Scientist: What is the target?

Colleague: Small ribosomal subunit protein bS6 from Cytophagales, possibly just one domain. The site spans a charged helix and the neighbouring loop and strand.

Scientist: The target sequence is MNHYETVFILNPVLAEEQSKDAVEKFVKVLAKANATVVNTEHWGLKKMAYPIQNKSTGYYNLIEFTAAPEVVSTLETEFRRDESVMRFLTVAQDKHFQEYAERRRNGEFNRAKEAPKERKRNEKAAI

The starting nanobody is EVQLVESGGGVVQPGGSLRLSCVASRIDFSSRGFAWYRQTPGNQRDWLATILRKGDTDYADSVKGRFTVSRDNAKNTVYLQMNSLRPEDTALYYCRDPFSPYWGQGTLVTVSS

Folding the sequences together gives this model.
């Protein structure tokens, strides 16, 4: 079992409810594949470094999970099939990244000041 | 912090039925989906069924047609109706919020003559 983090960007034209449906869909993919979700975060609407499909913003989402390595391929196949997913990046977490991720989960980077309930996040290291 | 308490397990003969319950607390229940898993000694936990927040369901092939997941948002409870039970269904059964890393104690189901 390896530790992973995936950041995926949803089409900004989605209603909030549709965005929740998409996130729930991918969490379901992970559950079905016997992965364990450690944390999810909604980073909200953010400006992208480069336009995608003539859009300069998107809804950023984070899922931290543990899984067998082959589960990443399953998840990324589902990302590619979903037209609402504009971009994604999945990375393995080494020990130092896991320590950083734990601190991020605990709010040690002052994200709570900007968040609605589910989250708002600075734009460090994400897609 | 989510707390999930499974119950309803017991001993049943092959062909019998049981209904498992999972009561959730410290969570906005209606905003979450849930999943059922089972585990036998020496094996990893196996996914059985998912129910999404809007009620959509999905099942593993091994239980499709025999097991039904349902939810009662007013009682913060998820159910697993298990019919046509077989000895191979003997396991410790868990419910889980797939957004959470936590596992409960589970409820034991034993199917034996």
């Amino acid at each position: 079992m390896n530790h992973y983090e995936t950041v995926f960007i949803l089409n900004p034209v989605l209603a909030e409810e549709q965005s929740k449906d998409a996130v729930e869909k991918f969490v379901k993919v992970l559950a079905k594949a016997n992965a364990t979700v450690v944390n999810t975060e909604h980073w909200g609407l953010k400006k992208m470094a480069y336009p995608i499909q003539n859009k300069s913003t998107g809804y950023y989402n984070l899922i931290e999970f543990t899984a067998a390595p082959e589960v990443v391929s399953t998840l990324e196949t589902e990302f590619r099939r979903d037209e609402s997913v504009m971009r994604f990046l999945t990375v393995a977490q080494d020990k130092h990244f896991q320590e950083y991720a734990e601190r991020r989960r605990n709010g040690e980077f002052n994200r709570a000041k900007e968040a609605p309930k589910e989250r708002k996040r600075n734009e460090k290291a994400a897609i | 912090e989510v707390q999930l308490v499974e119950s309803g397990g017991g001993v049943v003969q092959p062909g019998g039925s049981l209904r498992l319950s999972c009561v959730a607390s410290r969570i906005d229940f209606s905003s979450r989906g849930f999943a059922w898993y089972r585990q036998t000694p020496g094996n990893q936990r196996d996914w059985l069924a998912t129910i999404l927040r809007k009620g959509d369901t999905d099942y593993a092939d091994s239980v499709k047609g025999r097991f039904t997941v349902s939810r009662d948002n007013a009682k913060n409870t998820v159910y697993l109706q298990m019919n046509s039970l077989r000895p191979e269904d003997t396991a410790l059964y868990y419910c889980r919020d797939p957004f959470s890393p936590y596992w409960g104690q589970g409820t034991l189901v034993t199917v034996s003559s």

Numbering is sequential along each chain. What evidence is there?

Colleague: The structures and binding outcomes are all predictions, with no measured affinities behind them.

Scientist: Take the binder mutations R53Y and P101R. Arg53 in CDR2 forms salt bridges with target Glu17, Asp21 and Glu24, while Pro101 in CDR3 grazes the strand.

Colleague: The pair is predicted to be very harmful, leaving no reliable pose. Tyrosine cannot replace arginine's charge, a plausible cause.

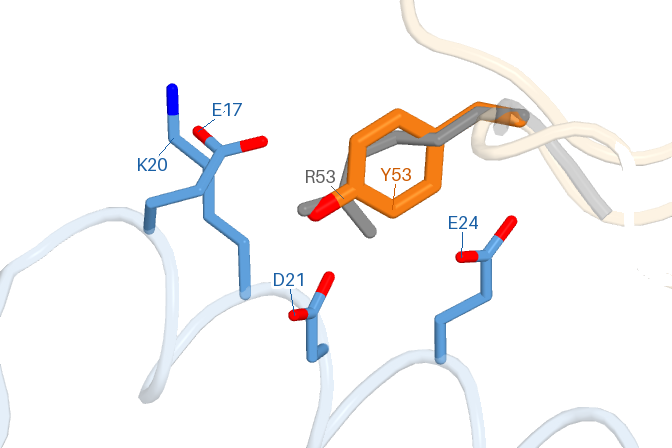
R53Y overlaid on the earlier pose near target Glu17, Asp21 and Glu24, with the old side chain gray, the new orange and the target blue. The close-ups each come from a single predicted structure, whose polar contacts are dashed; the text follows the consensus of the predictions, so the two can differ.

Scientist: What about G33Y, L52K and K54M? Gly33 in CDR1 brushes target Glu24, Leu52 rests against Glu24 and Lys28, and Lys54 pairs with Glu17 and Asp21.

Colleague: This mutant is a far poorer predicted binder, and its placement is uncertain. Methionine forfeits the salt bridges, and lysine may repel target Lys28.

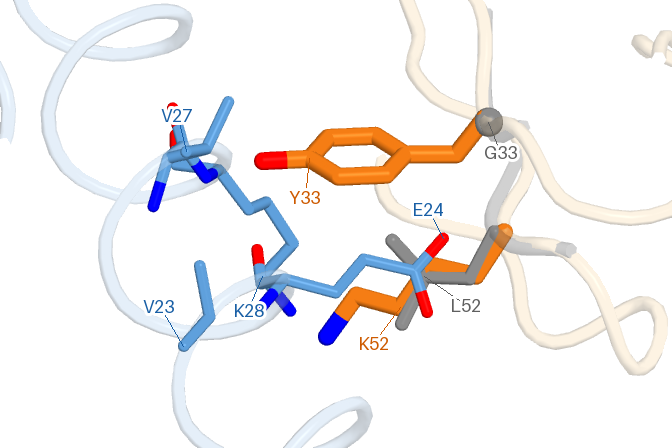
L52K and G33Y overlaid near target Glu24 and Lys28.

Scientist: And R32G, D58G and S100N? Asp58 pairs with target Lys32, while Arg32 and Ser100 only skim the target.

Colleague: They are predicted to be severely damaging, with no dependable pose. Glycine removes that charge pair and may loosen the loops.

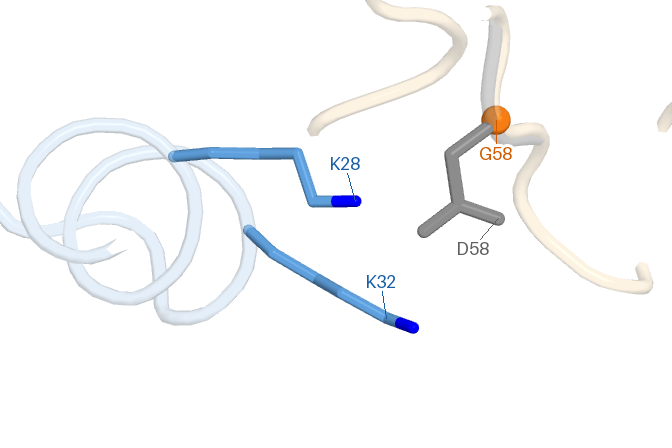
D58G overlaid near target Lys28 and Lys32.

Scientist: Suppose L52K joins P98K and F99W. In CDR3, Pro98 meets target Ala31, and Phe99 covers Val23, Glu24, Val27 and Thr40.

Colleague: Predicted binding is much poorer, and the pose is unresolved. Extra charge and bulk may suit this largely nonpolar patch badly.

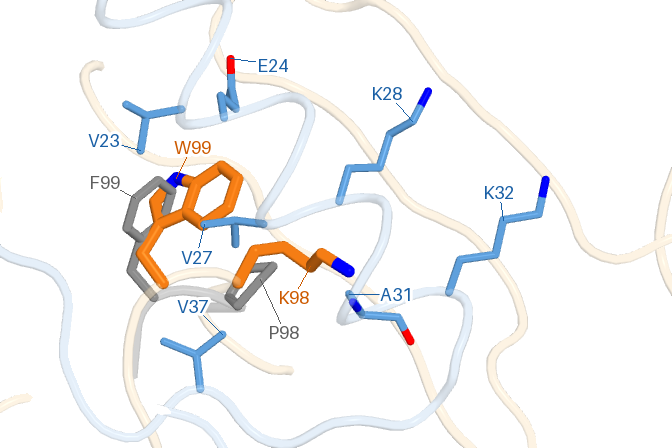
F99W and P98K overlaid near target Val27 and Ala31.

Scientist: How about G33A, F99Y and S100K? Gly33 skims target Glu24, Phe99 covers the Val27 patch, and Ser100 grazes Val37.

Colleague: These are predicted to be helpful and become the running best. Ala33 nestles against target Glu24, Tyr99 keeps Val27 and Thr40, and binder Asp58 gains a salt bridge to Lys28. A snugger fit may explain it, though no mutation is isolated.

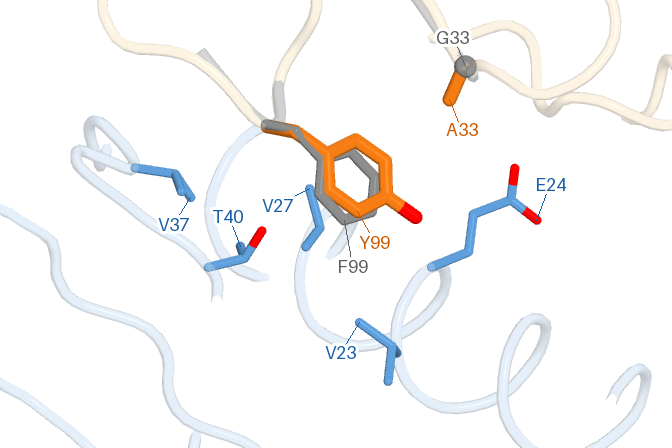
F99Y and G33A beside target Glu24, Val27 and Thr40.

Scientist: Consider L52Y, R53K and P98L. Leu52 and Arg53 lie along the target helix, and Pro98 now meets Val27.

Colleague: The set is predicted to be highly damaging, giving no trustworthy pose. Lysine keeps the charge but may not span three acids as arginine does, and the larger residues could crowd the helix.

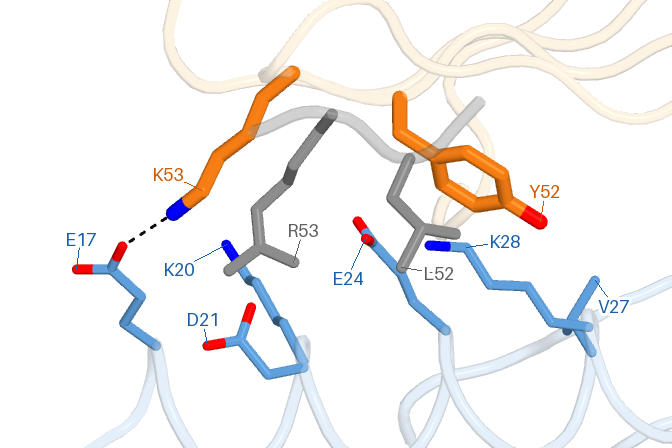
R53K and L52Y beside target Asp21, Glu24 and Lys28.

Scientist: What of A33R, T50E and R96H? Ala33 touches target Glu24, Thr50 touches Lys28, and Arg96 skims the loop and strand.

Colleague: That is a much poorer predicted binder, although Arg33 pairs with target Glu24 and Glu50 with Lys28. Binder Leu52 loses both those residues and Trp47 its hydrogen bond to target Asn34, so the new pairs may disrupt the fit.

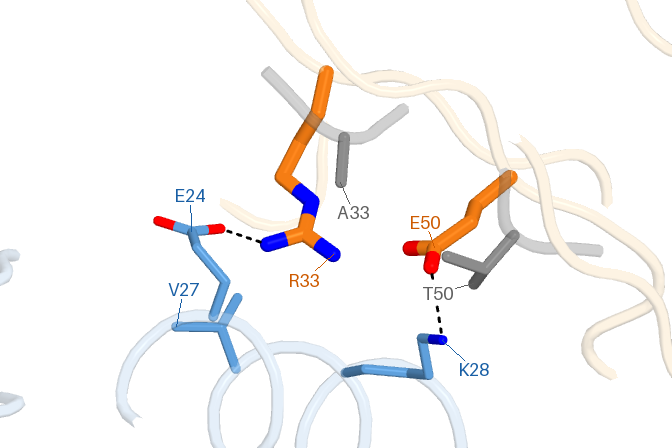
A33R and T50E beside target Glu24 and Lys28.

Scientist: And T50V with R96H, replacing that same threonine against target Lys28 and that lightly engaged arginine?

Colleague: This pair is predicted to be advantageous and becomes the running best. Val50 still meets target Lys28, perhaps suiting its hydrocarbon stem, while His96 makes no lasting contact. Since both mutants share R96H, the previous loss probably involves A33R or T50E.

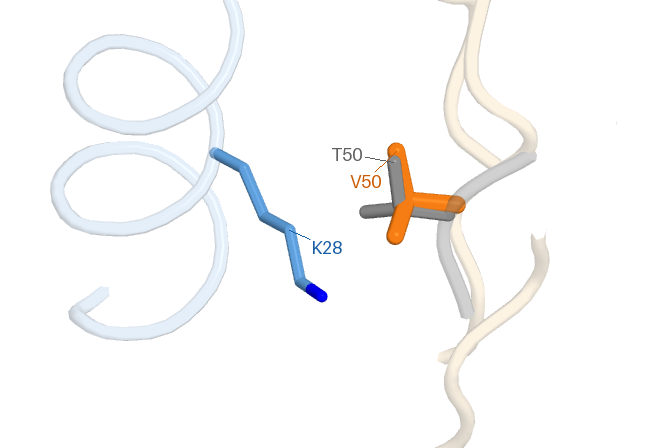
T50V beside target Lys28.

Scientist: Next are R53Y, Y99F and P101F. Arg53 holds the target's three acids, Tyr99 meets Val27 and Thr40, and Pro101 now rests on Val38.

Colleague: They are predicted to be strongly harmful, with no clear pose. Phenylalanine served at 99 originally, so the other two mutations are likelier causes.

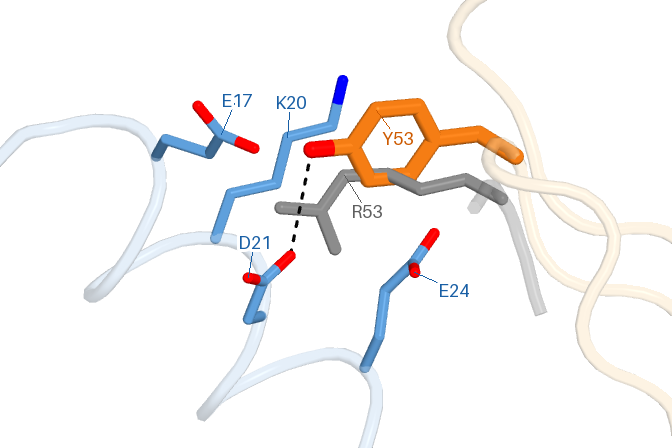
R53Y beside target Glu17, Asp21 and Glu24.

Scientist: What if Y99F accompanies A33P and K100S? Ala33 touches target Glu24, and Lys100 grazes Val37.

Colleague: The combination is predicted to be harmless, about level with the running best, which stays. Pro33 keeps target Glu24, and Phe99 regains Val23 and Glu24. Either aromatic ring seems acceptable.

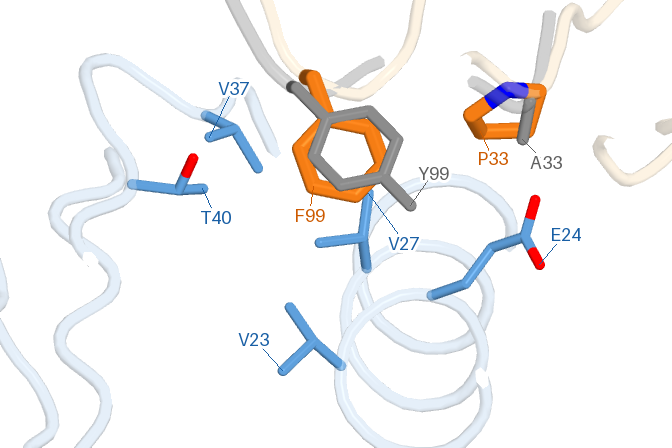
Y99F and A33P beside target Val23, Glu24 and Val27.

Scientist: Now take S30R, P98A and K100S. Ser30 has no stable contact, Pro98 leans on target Val27, and Lys100 skims Val37.

Colleague: This is a better predicted binder and the new running best. Arg30 stays unengaged, while Ala98 and Ser100 touch only lightly. The contacts don't explain the gain.

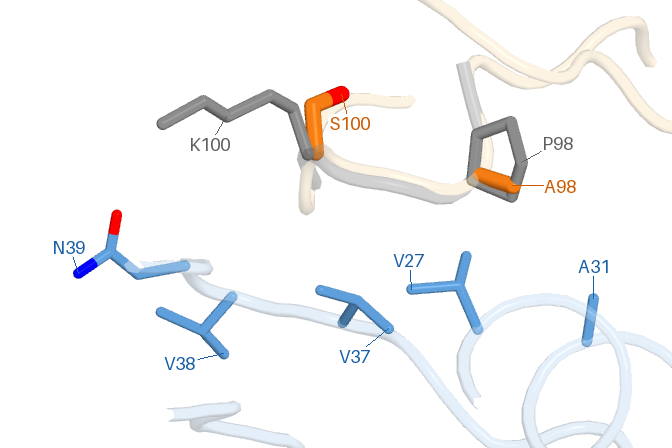
P98A and K100S beside target Val27 and Val37.

Scientist: How do L52I, Y99R and S100T fare? Leu52 meets target Glu24 and Lys28, Tyr99 covers Val27, and Ser100 brushes the strand.

Colleague: They are predicted to be very damaging. Ile52 keeps its partners, and Arg99 and Thr100 hydrogen-bond to the strand's backbone. But position 99 leaves target Val27, and binder Tyr37 switches from target Ala31 to Ala35, suggesting an unfavorable shift.

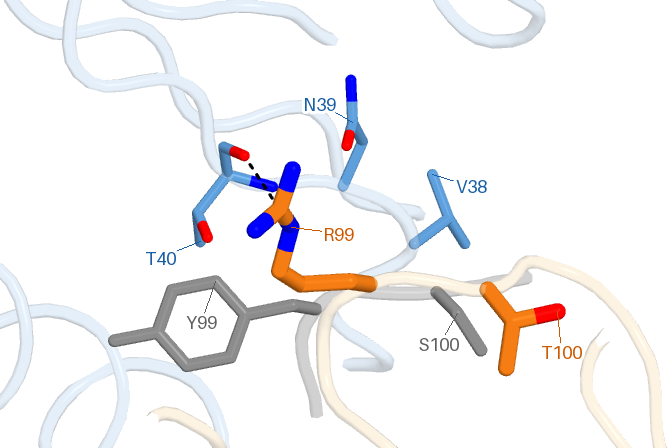
Y99R and S100T near target Val38 and Thr40, with the old binder laid onto the new pose.

Scientist: And Y99R with K54D and P101T? Tyr99 covers target Val27, Lys54 pairs with Glu17 and Asp21, and Pro101 meets Val38.

Colleague: Predicted binding is far poorer. Thr101 keeps target Val38, but Arg99 only skims the strand. Asp54 loses contact, probably repelled by the target's acids.

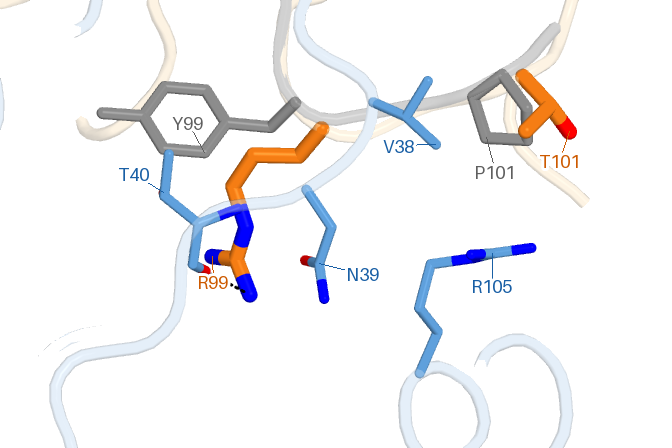
Y99R and P101T near target Val38 and Thr40, with the old binder superimposed.

Scientist: What about R53H and H96T? Arg53 bridges the acidic cluster, and His96 grazes target Thr36.

Colleague: These are predicted to be very harmful, and no convincing pose emerges. Histidine, short and mostly neutral, probably cannot sustain those salt bridges.

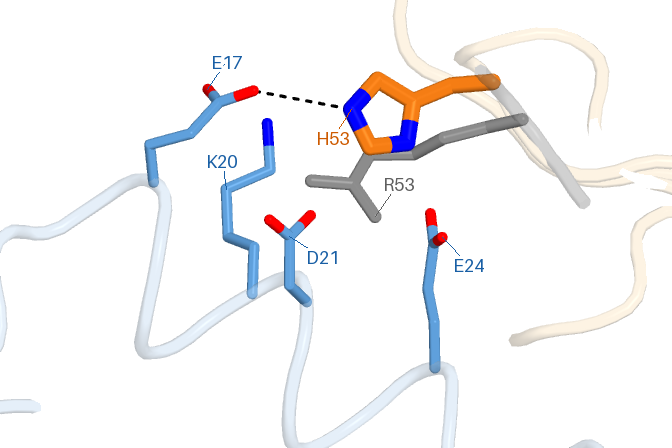
R53H beside target Glu17, Asp21 and Glu24.

Scientist: Take K54H, D58W and A98I. Lys54 pairs with target Glu17 and Asp21, Asp58 with Lys28 and Lys32, and Ala98 skims Val27 and Val37.

Colleague: The mutant is a much poorer predicted binder, with an undetermined pose. Removing two complementary charges is a likely reason.

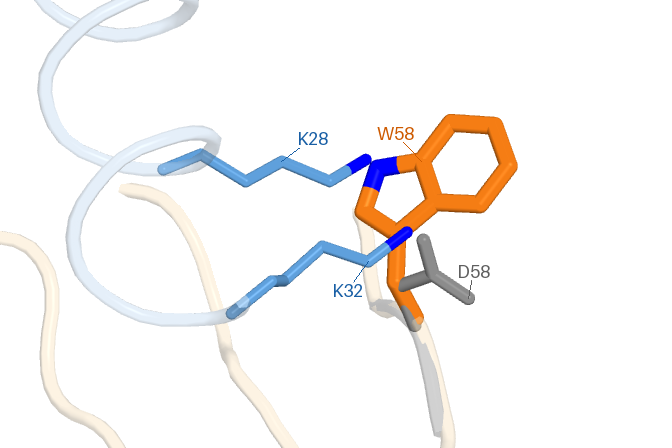
D58W overlaid near target Lys28 and Lys32.

Scientist: And A33H with A98V? Ala33 now only brushes target Glu24, and Ala98 the two valines.

Colleague: They are predicted to be severely damaging, without a credible pose. Light contact may conceal little room for larger side chains.

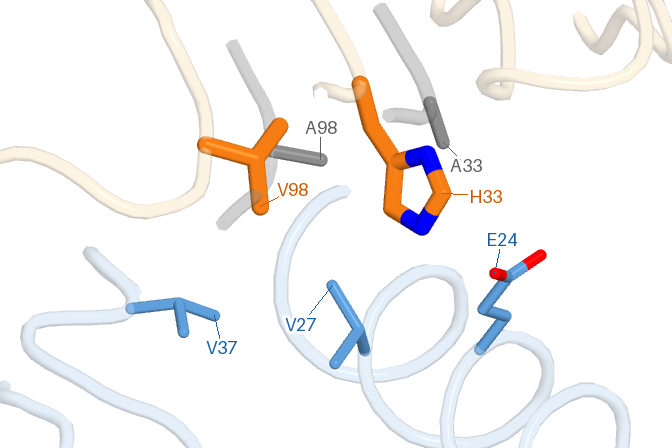
A98V and A33H beside target Glu24, Val27 and Val37.

Scientist: Suppose R53Y comes with P101L, replacing the arginine at the target's acids and the proline on Val38.

Colleague: That is predicted to be highly harmful. Tyr53 hydrogen-bonds to target Asp21 and Leu101 to the Val38 backbone, but these apparently cannot offset the lost salt bridges and binder Tyr99's departure from target Val27.

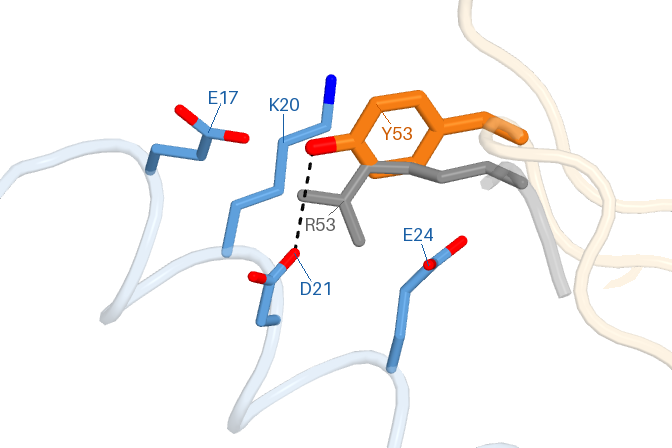
R53Y beside target Lys20, Asp21 and Glu24.

Scientist: How about V50S and Y99L? Val50 sits against target Lys28, and Tyr99 against Val27.

Colleague: This is a poorer predicted binder, though not drastically so. Both replacements keep those partners, but their smaller side chains may bury less surface.

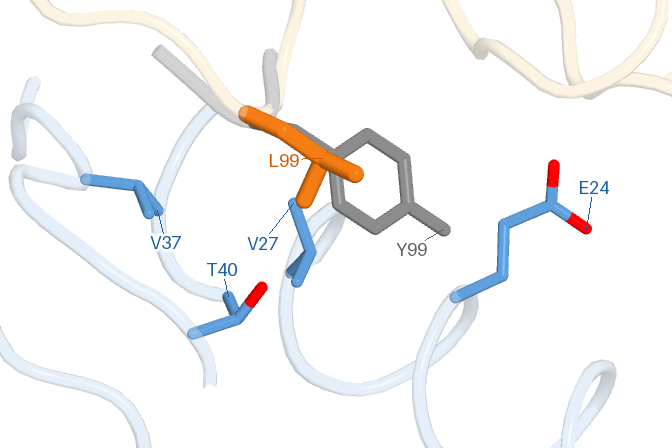
Y99L beside target Val27 and Thr40.

Scientist: And D58S, Y99W and P101L? Asp58 pairs with target Lys28 and Lys32, Tyr99 covers Val27, and Pro101 meets Val38.

Colleague: Together they are predicted to be very damaging. Ser58 forms no salt bridges, Trp99 moves to target Val23, Thr40 and His42, and Leu101 reaches Arg105. Binder Tyr37 loses target Ala31, again suggesting a displaced binder.

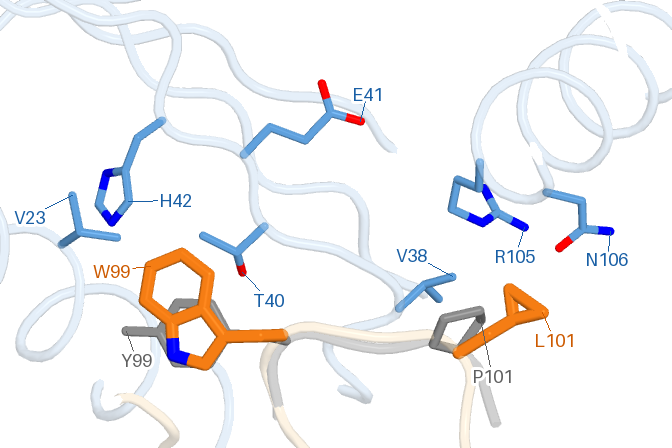
Y99W and P101L near target Val23, His42 and Arg105, with the old binder superimposed.

Scientist: Which design is best overall?

Colleague: The one carrying S30R, G33A, T50V, R96H, P98A and F99Y, a far better predicted binder than the start, with a confidently modelled interface. Its sequence is EVQLVESGGGVVQPGGSLRLSCVASRIDFRSRAFAWYRQTPGNQRDWLAVILRKGDTDYADSVKGRFTVSRDNAKNTVYLQMNSLRPEDTALYYCHDAYSPYWGQGTLVTVSS

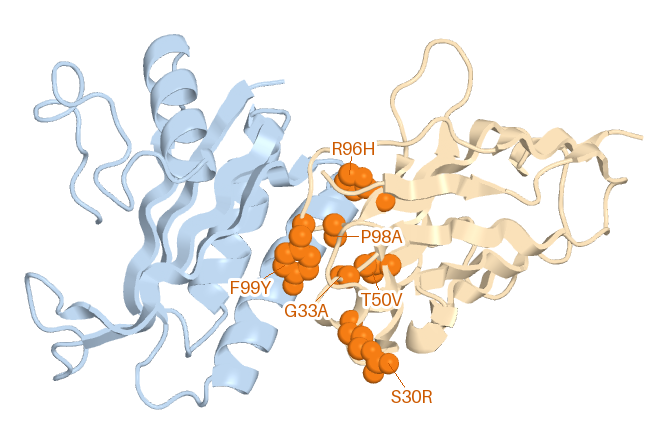
The final complex, with the target pale blue, the binder pale orange and the changed side chains as orange spheres.

Scientist: What does this target want from a binder?

Colleague: Mutations always come in groups, so individual roles are inferred. The predictions favor matched charges in CDR2: Arg53 and Lys54 facing target Glu17, Asp21 and Glu24, and Asp58 facing Lys28 and Lys32. Between them, nonpolar Val50 and Leu52 lie against the helix. In the framework, Tyr37 and Trp47 hold target Ala31, Lys32 and Asn34.

In CDR3, they favor tyrosine or phenylalanine at 99 over target Val27, and proline at 101 against Val38. Positions 33 and 98 suit compact residues such as alanine or proline. Avoid bulk there, removing the CDR2 charges, or adding polar contacts at the expense of the existing fit.